# Swapping side chains on a minibinder for a GreA/GreB family elongation factor

The binder covered a mixed surface on its target, a GreA/GreB family elongation factor from Novipirellula. The patch took in a positively charged stretch near the N-terminus, a strand bearing hydrophobic side chains, and the short helical turn and loop that follow that strand. All structures and outcomes here were computed, not measured in any assay.

Target sequence: MPHRKPIITEHDQTELLQLIEDESVAVIADHRSVDTLKSRLRSAICLPDDRVPDTVIRLGCHVTLSDVTTGNIDMFTLVDPAQADIARGKLSVLSPLGTAILGRHLGQQVRVMIPSGCRTVTIEAIEYRCQQSATATGANTVASV

Starting sequence of the 71-residue minibinder: MSLKELLIELLEKYGVELPENMDEFVEVMEEFAETGKASEKMTSWFDNLSNDDYYDFLNDLMDLFEEYYAQ

Folding the sequences together gives this model.
Amino acid sequence: MPHRKPIITEHDQTELLQLIEDESVAVIADHRSVDTLKSRLRSAICLPDDRVPDTVIRLGCHVTLSDVTTGNIDMFTLVDPAQADIARGKLSVLSPLGTAILGRHLGQQVRVMIPSGCRTVTIEAIEYRCQQSATATGANTVASV
Amino acid sequence: MSLKELLIELLEKYGVELPENMDEFVEVMEEFAETGKASEKMTSWFDNLSNDDYYDFLNDLMDLFEEYYAQ
């Protein structure tokens, strides 16, 4: 797959820049995660919110990933670190995986370096604006917060 | 080939109407290529593009500038 530049909405760029400049973030995130996010924000294309395709991951998206090696499926909502809660499916944007997929496009394969090694994941689905549970799940376990 | 000529070819590829002031257009595109941040002038030029086409155009633009200044 050609490596397309990530896209960040103006809202997300503003919020994330404030986040990584905040001294309280330095307490809960290591410097390498913050430096990685700074670099990605610097290289990303920043567009008005209404000009970003709905196939691009932004903060608040519910995302479905598949691990290329294992075939395992992961589903979570990408959130600010203060809202992170793995048990409720909320993944911090400052995590290695969160940082790697922000601004990426549906169908893209993304390599991410995590403490246990290197993972390659495919972005299988992106859902904007949580509205209702999918019809196949009358009881949505992801929405139990 | 000049940067103007390359940009004109890119605009034609996407069916975008040529700006009246190409010197201004080039300056704004160069600023975008350096900053990655779209200005209000850019969005008005590309109002007729779908978000998918706009994304493709901007990626092609970044590739064009990268190639042009690498030589």
């Amino acid at each position: 797959m050609p490596h397309r530049k990530p896209i960040i909405t103006e809202h997300d760029q503003t919020e994330l820049l404030q986040l990584i400049e905040d001294e309280s973030v330095a307490v809960i995130a290591d410097h390498r995660s913050v430096d990685t996010l700074k670099s990605r924000l610097r290289s990303a294309i920043c567009l008005p919110d209404d000009r970003v395709p709905d196939t691009v991951i932004r903060l608040g998206c519910h995302v479905t990933l598949s691990d290329v090696t294992t075939g395992n499926i992961d589903m979570f909502t990408l959130v600010d670190p203060a809202q992170a809660d793995i048990a409720r499916g909320k993944l911090s944007v400052l995590s290695p995986l969160g940082t790697a997929i922000l601004g990426r496009h549906l169908g893209q394969q993304v390599r991410v370096m995590i403490p246990s090694g290197c993972r390659t994941v495919t972005i299988e689905a992106i859902e904007y604006r949580c509205q209702q549970s999918a019809t196949a799940t009358g009881a949505n376990t992801v929405a139990s917060v | 080939m000049s940067l103007k000529e390359l940009l004109i070819e890119l605009l034609e590829k996407y069916g975008v109407e040529l700006p009246e002031n190409m010197d201004e257009f080039v300056e704004v595109m160069e600023e975008f290529a350096e900053t990655g941040k779209a200005s209000e002038k850019m969005t008005s030029w590309f109002d007729n593009l779908s978000n998918d086409d706009y994304y493709d155009f901007l990626n092609d633009l970044m590739d064009l500038f990268e190639e042009y200044y690498a030589q």

In the starting model, the binder's G36 and A38 formed backbone hydrogen bonds with the backbone of target C46. Its fourth helix ran across the site, with N51 beside target R51 at one end and N59 and M62 beside target K5 further along. Every swap below was made in the binder, and each variant was compared with the reference, meaning the best design up to that point.

## 1. Y55->H

For the Y55->H variant, the interface with the target was predicted to bind worse. In the reference, this tyrosine on the fourth helix lay against target R4, I7, P53 and H105. The variant could not be placed on the target with confidence, so its contacts offered no explanation. Histidine's polar ring may have been a poor neighbour for hydrophobic I7 and positively charged R4.

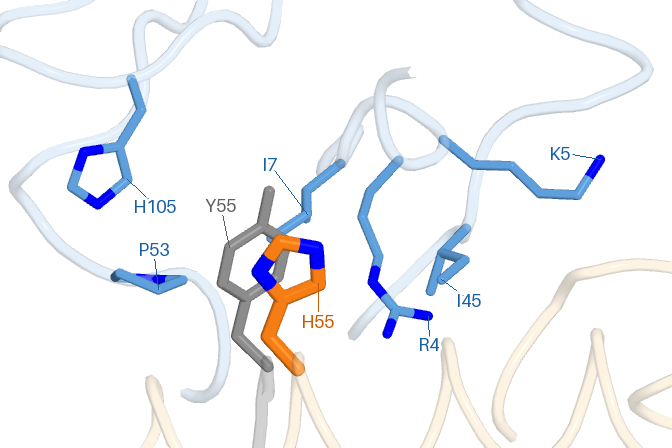
Y55->H beside target R4, K5, I7, I45, P53 and H105, with the old side chain in gray, the new one in orange and the target's residues in blue. Here and below, any dashes link polar atoms that lie close in one sampled model; some don't hold up in repeat predictions, and the text doesn't count them.

## 2. T35->D and D56->M

With T35->D and D56->M, predicted target engagement was comparable to the reference. Binder T35, on the second helix, had only grazed target R42, while D56, on the fourth, had formed a salt bridge with target R4. Neither replacement kept a lasting contact. The salt bridge therefore seemed dispensable, at least in this pairing, as exposed ion pairs competing with water often are.

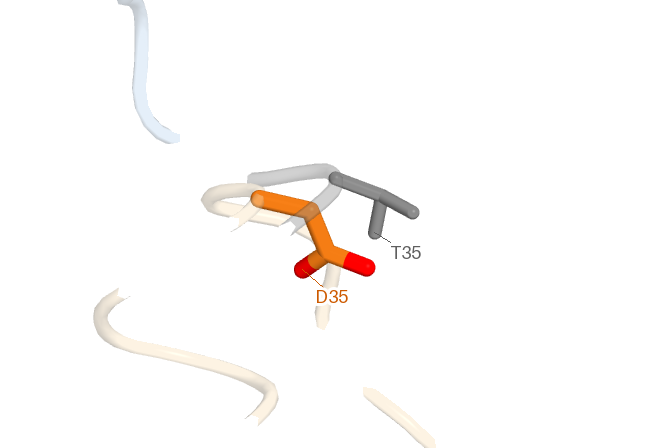
T35->D, with no target residue close enough to be drawn.

## 3. G36->P and L58->R

For this binder, G36->P with L58->R was predicted to hinder binding, and no reliable pose emerged. The loop glycine had hydrogen-bonded to the backbone of target C46, and the leucine on the fourth helix had rested on target I45 and L47. Proline restricts a backbone and lacks an amide hydrogen, while arginine brings charge to a hydrophobic patch. Either could have been responsible.

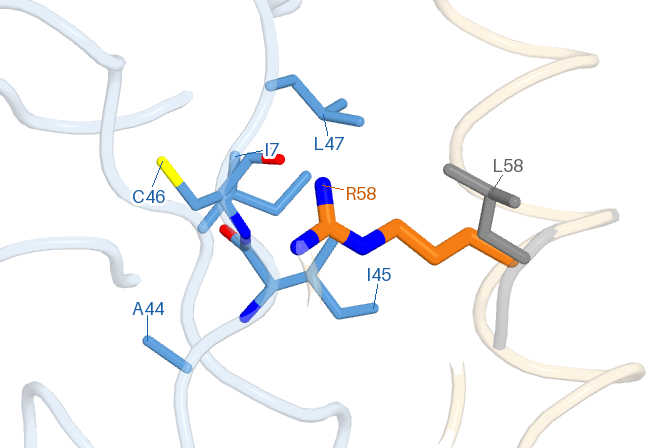
L58->R near target I7, A44, I45, C46 and L47, with the variant laid onto the earlier design's pose.

## 4. S50->E and Y54->W

The next variant combined S50->E with Y54->W and was expected to be a looser binder than the reference. Binder S50, in the loop before the fourth helix, had been at the fringe of target R51, while Y54 lay against target L47 and R51. The variant's position on the target was uncertain. Tryptophan's larger ring may not have fitted the tyrosine's space, but this pair could not separate that effect from the glutamate's.

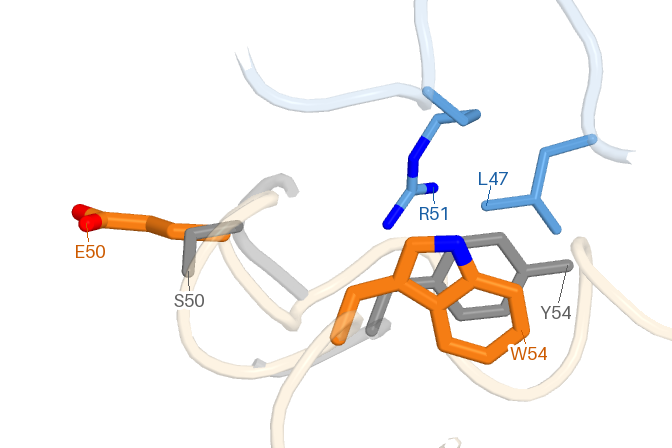
Y54->W and S50->E beside target L47 and R51.

## 5. F32->I and D52->E

For F32->I with D52->E, the computed verdict was neutral. On the second helix, isoleucine lost the contact that phenylalanine had made with target I45, although binder M62 now reached that residue. On the fourth helix, D52 had only skimmed target P53 and T55. The longer glutamate settled against both and hydrogen-bonded to target T55 and H105. The gains and the loss may have cancelled, or may all have mattered little. The reference was kept.

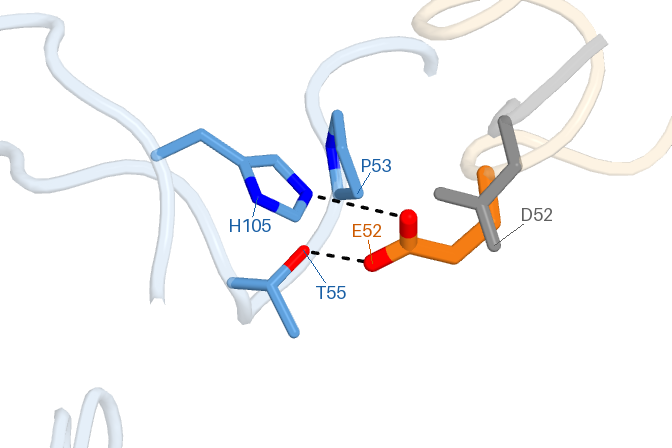
D52->E beside target P53, T55 and H105.

## 6. K37->R and Y54->R

Modelled in complex with the target, the variant carrying K37->R and Y54->R seemed a weaker binder and found no dependable pose. The loop lysine had made only glancing contact with target Q13 and C46, and arginine preserved its charge. The other swap was more drastic, replacing an aromatic ring with a positive group beside target L47 and R51. Lost packing and charge repulsion were plausible causes, though this variant alone could not assign blame.

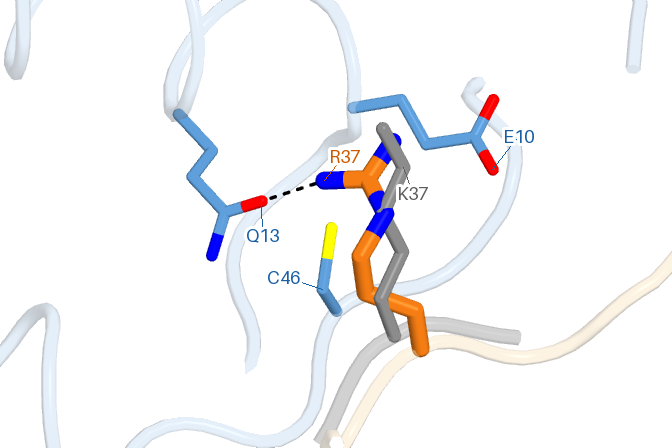
K37->R near target E10, Q13 and C46.

## 7. S50->I and N51->S

With S50->I and N51->S, the interface was predicted to bind worse, and the complex could not be modelled convincingly. Binder S50 had been marginal, but N51, at the start of the fourth helix, was well connected. It hydrogen-bonded to target R51 and the backbone of target D50, and sat against target R51 and P53. Serine may have been too short to do the same, although the isoleucine could also have disturbed the loop.

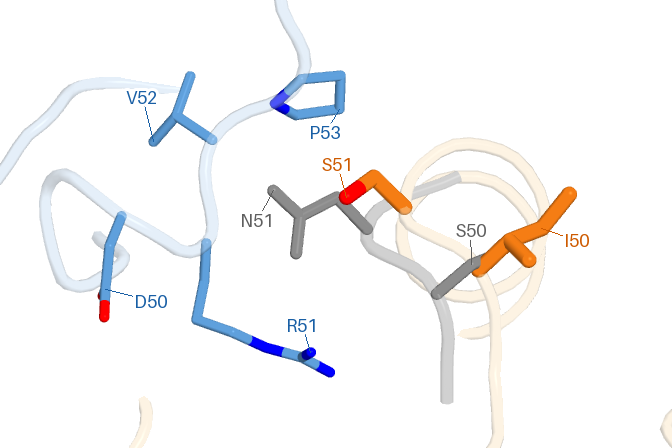
N51->S and S50->I beside target D50, R51, V52 and P53.

## 8. T35->Y and T43->Y

T35->Y with T43->Y reduced predicted target engagement relative to the reference. Both threonines had been peripheral: binder T35 brushed target R42, and T43, on the third helix, brushed target P48. The variant had no trustworthy pose, and such faint starting contacts did not explain why. One or both aromatic rings may have crowded the edge of the interface or the binder's own fold.

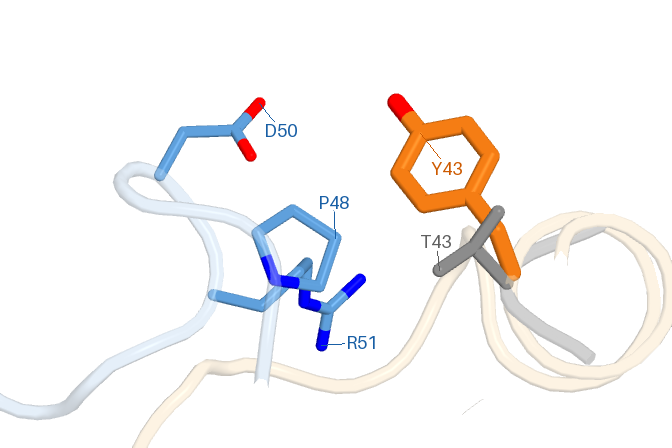
T43->Y near target P48, D50 and R51.

## 9. N51->M

On its own, N51->M was predicted to hinder binding, again leaving the pose unresolved. Methionine can fill space, but it cannot reproduce the hydrogen bonds that asparagine's amide made with target D50 and R51. Together with variant 7, this suggested that binder position 51 needed a polar group of the right reach.

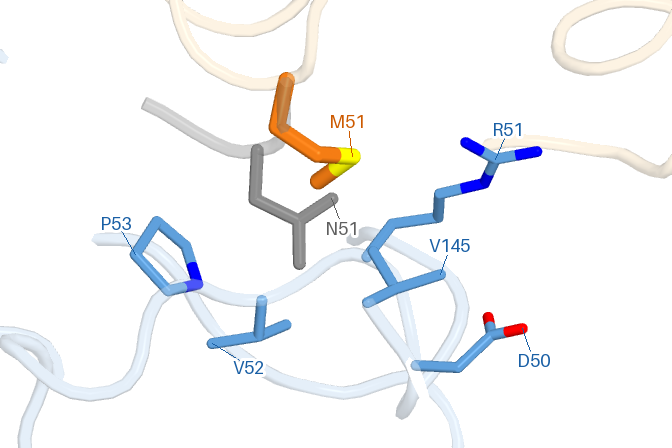
N51->M near target D50, R51, V52, P53 and V145.

## 10. K37->R

Evaluated alone, K37->R gave what was expected to be a tighter binder than the reference. The contacts did not explain it: arginine made the same slight contact with target Q13 and C46 as lysine had, and binder L58 lost its contact with target I45. The result did point to Y54->R as the likely liability in variant 6, which differed only by that swap. This variant became the reference, carrying R37 forward.

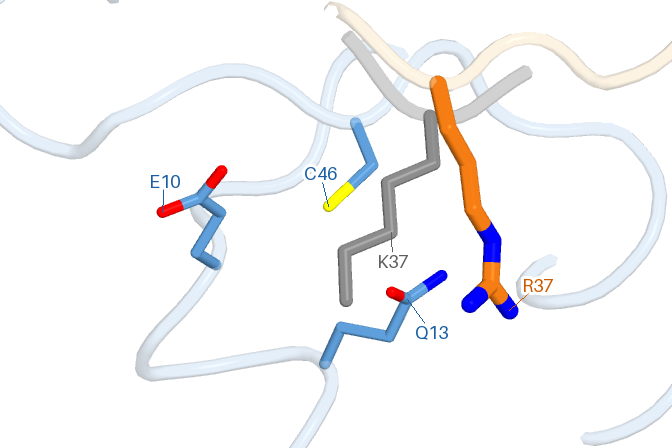
K37->R beside target E10, Q13 and C46.

## 11. G36->K and D47->E

For G36->K with D47->E, the computed verdict was a large gain. Lysine kept the backbone hydrogen bond with target C46 and laid its side chain against target S43 and A44, which glycine could not do. Binder E47, in the loop after the third helix, stayed as marginal to target R51 as the aspartate had been.

Elsewhere, binder R37 gained a hydrogen bond to target Q13. Binder Y55 moved off target V56, met target R4 and hydrogen-bonded to the backbone of target K5. The new contacts made the lysine the likelier contributor, but neither swap was tested alone. Both were carried into the new reference.

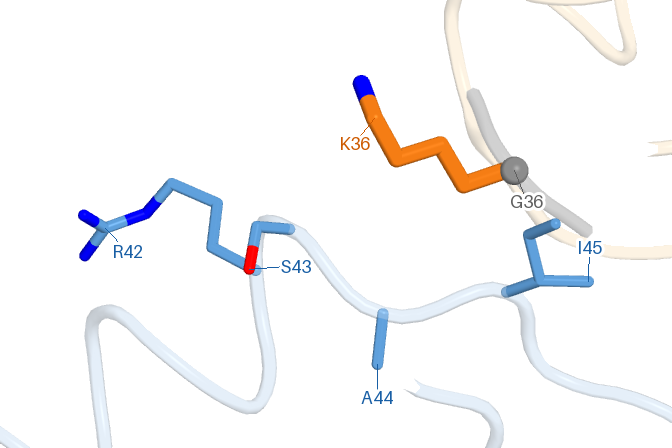
G36->K beside target R42, S43, A44 and I45.

## 12. Y55->A

The Y55->A variant, modelled with the target, seemed a stronger binder. Alanine kept only the contact with target P53, giving up those with target R4, I7 and H105 and the hydrogen bond to the backbone of target K5. The contacts therefore did not account for the gain.

Alanine favors helices, and its small size may have let the fourth helix sit more comfortably. Histidine, tried on an earlier reference, had offered neither that small size nor that helix preference. A residue with many neighbours was evidently not always the best choice. A55 was carried forward into the new reference.

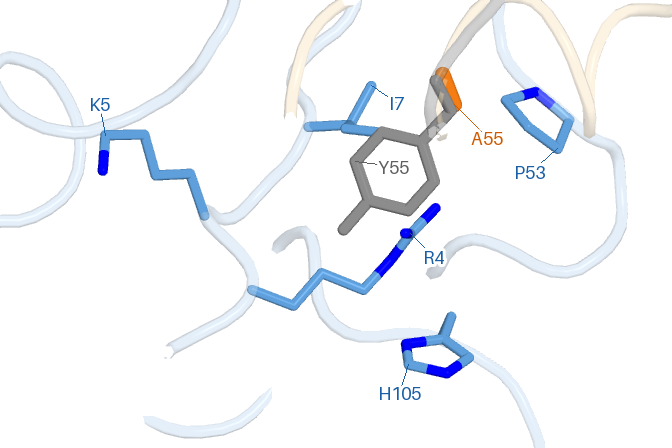
Y55->A beside target R4, K5, I7, P53 and H105.

## 13. M1->Q and M62->I

With M1->Q and M62->I, the interface was predicted to bind no differently. Binder position 1 made no sustained target contact with either side chain. On the fourth helix, I62 kept methionine's contact with target K5 and added one with target I45, while binder K36 lost its hold on target S43 and A44. Either hydrophobic residue appeared to serve at position 62, and the reference stood.

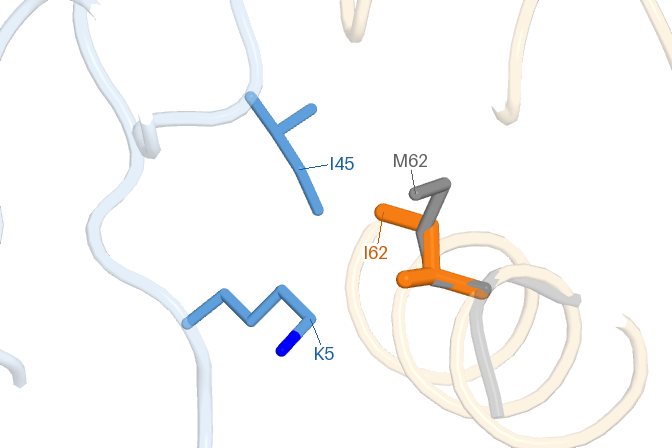
M62->I beside target K5 and I45.

## 14. Y54->W

Made alone, Y54->W left predicted target engagement far below that of the reference. Locally, tryptophan seemed to add something, since it reached both target L47 and R51, whereas tyrosine in this reference lay only against R51. However, binder A38 lost its backbone hydrogen bond with target C46, and the backbone of binder F46 lost its bond to target R51. The larger ring probably pushed the partners out of register, which could also account for variant 4.

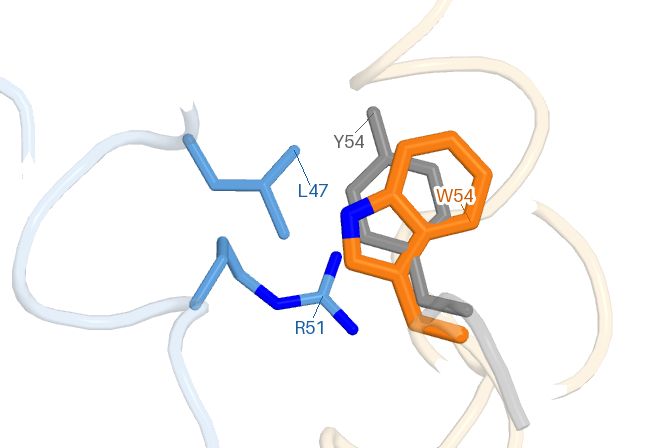
Y54->W beside target L47 and R51.

## 15. T43->V

For this binder, T43->V was predicted to be binding-neutral. Neither side chain at this third-helix position stayed in contact with the target, and the only addition was between binder M62 and target I45. Valine has nearly the shape of threonine, so the hydroxyl appeared unimportant. The reference was unchanged.

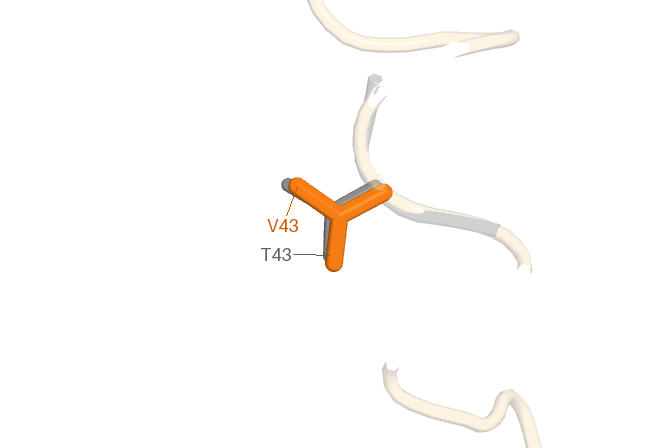
T43->V, with no target residue near enough to appear.

## 16. R37->E and F46->N

The variant combining R37->E with F46->N was expected to be a far looser binder than the reference. By this stage, binder R37 formed a salt bridge with target E10, hydrogen-bonded to target Q13 and lay against target C46. Glutamate kept only the C46 contact and brought a like charge toward E10.

On the third helix, N46 lost the backbone hydrogen bond that F46 had made to target R51, perhaps because removing the ring loosened the binder's fold. Binder T43 gained a contact with target R51. Either swap could have driven the decline.

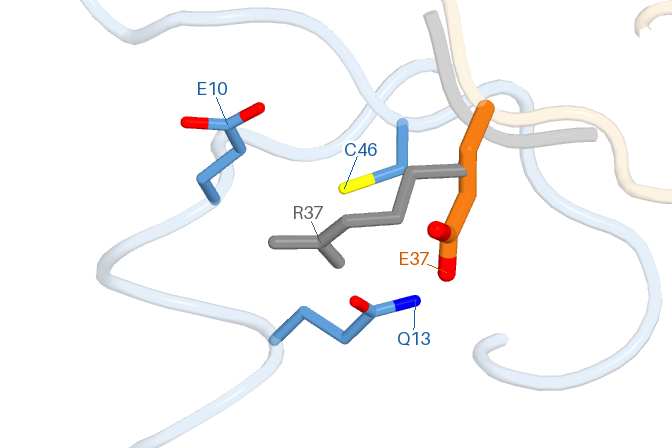
R37->E beside target E10, Q13 and C46.

## The final design

The best design was variant 12, which carried G36->K, K37->R, D47->E and Y55->A. It was predicted to bind far better than the starting design, and its interface was modelled with confidence.

Final sequence: MSLKELLIELLEKYGVELPENMDEFVEVMEEFAETKRASEKMTSWFENLSNDDYADFLNDLMDLFEEYYAQ

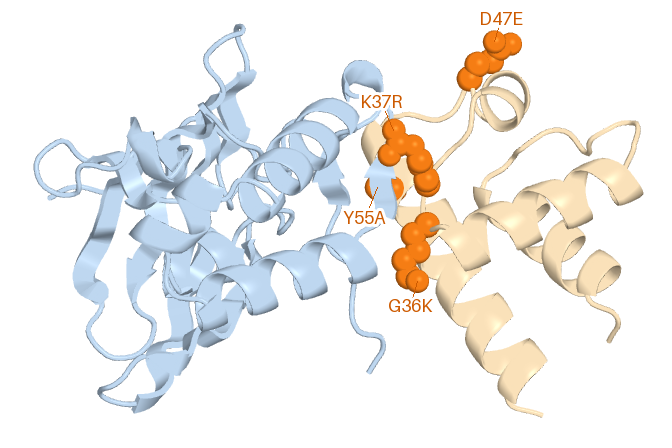
The whole final complex, with the target in pale blue, the binder in pale orange and the side chains that differ from the start as orange spheres.

## What this target wants from a binder

The predictions favored a binder loop whose backbone pairs with target C46 through positions 36 and 38. Arginine suited position 37, within reach of target E10 and Q13. Lysine at 36, beside target S43 and A44, was favored together with glutamate at 47.

Around target R51, they favored keeping the backbone hydrogen bonds from binder F46 and L49, the polar amide of N51 and the ring of Y54. Further along the fourth helix, they favored small alanine at 55, against target P53. The best design also kept hydrophobic L58 on target I45 and L47, and N59 at the backbone of target K5. Binder positions 32, 52, 56 and 62 made contacts but tolerated the paired swaps tried.

The predictions argued most directly against methionine at binder position 51, tryptophan or arginine at 54, and histidine at 55. Proline at 36, arginine at 58, glutamate at 37, asparagine at 46, serine at 51, isoleucine or glutamate at 50, and tyrosine at 35 or 43 appeared only in unfavorable pairs, so each remained a suspect. Overall, the predictions favored side chains that left the hydrogen bonds to target C46 and R51 intact over those that simply touched more of the target.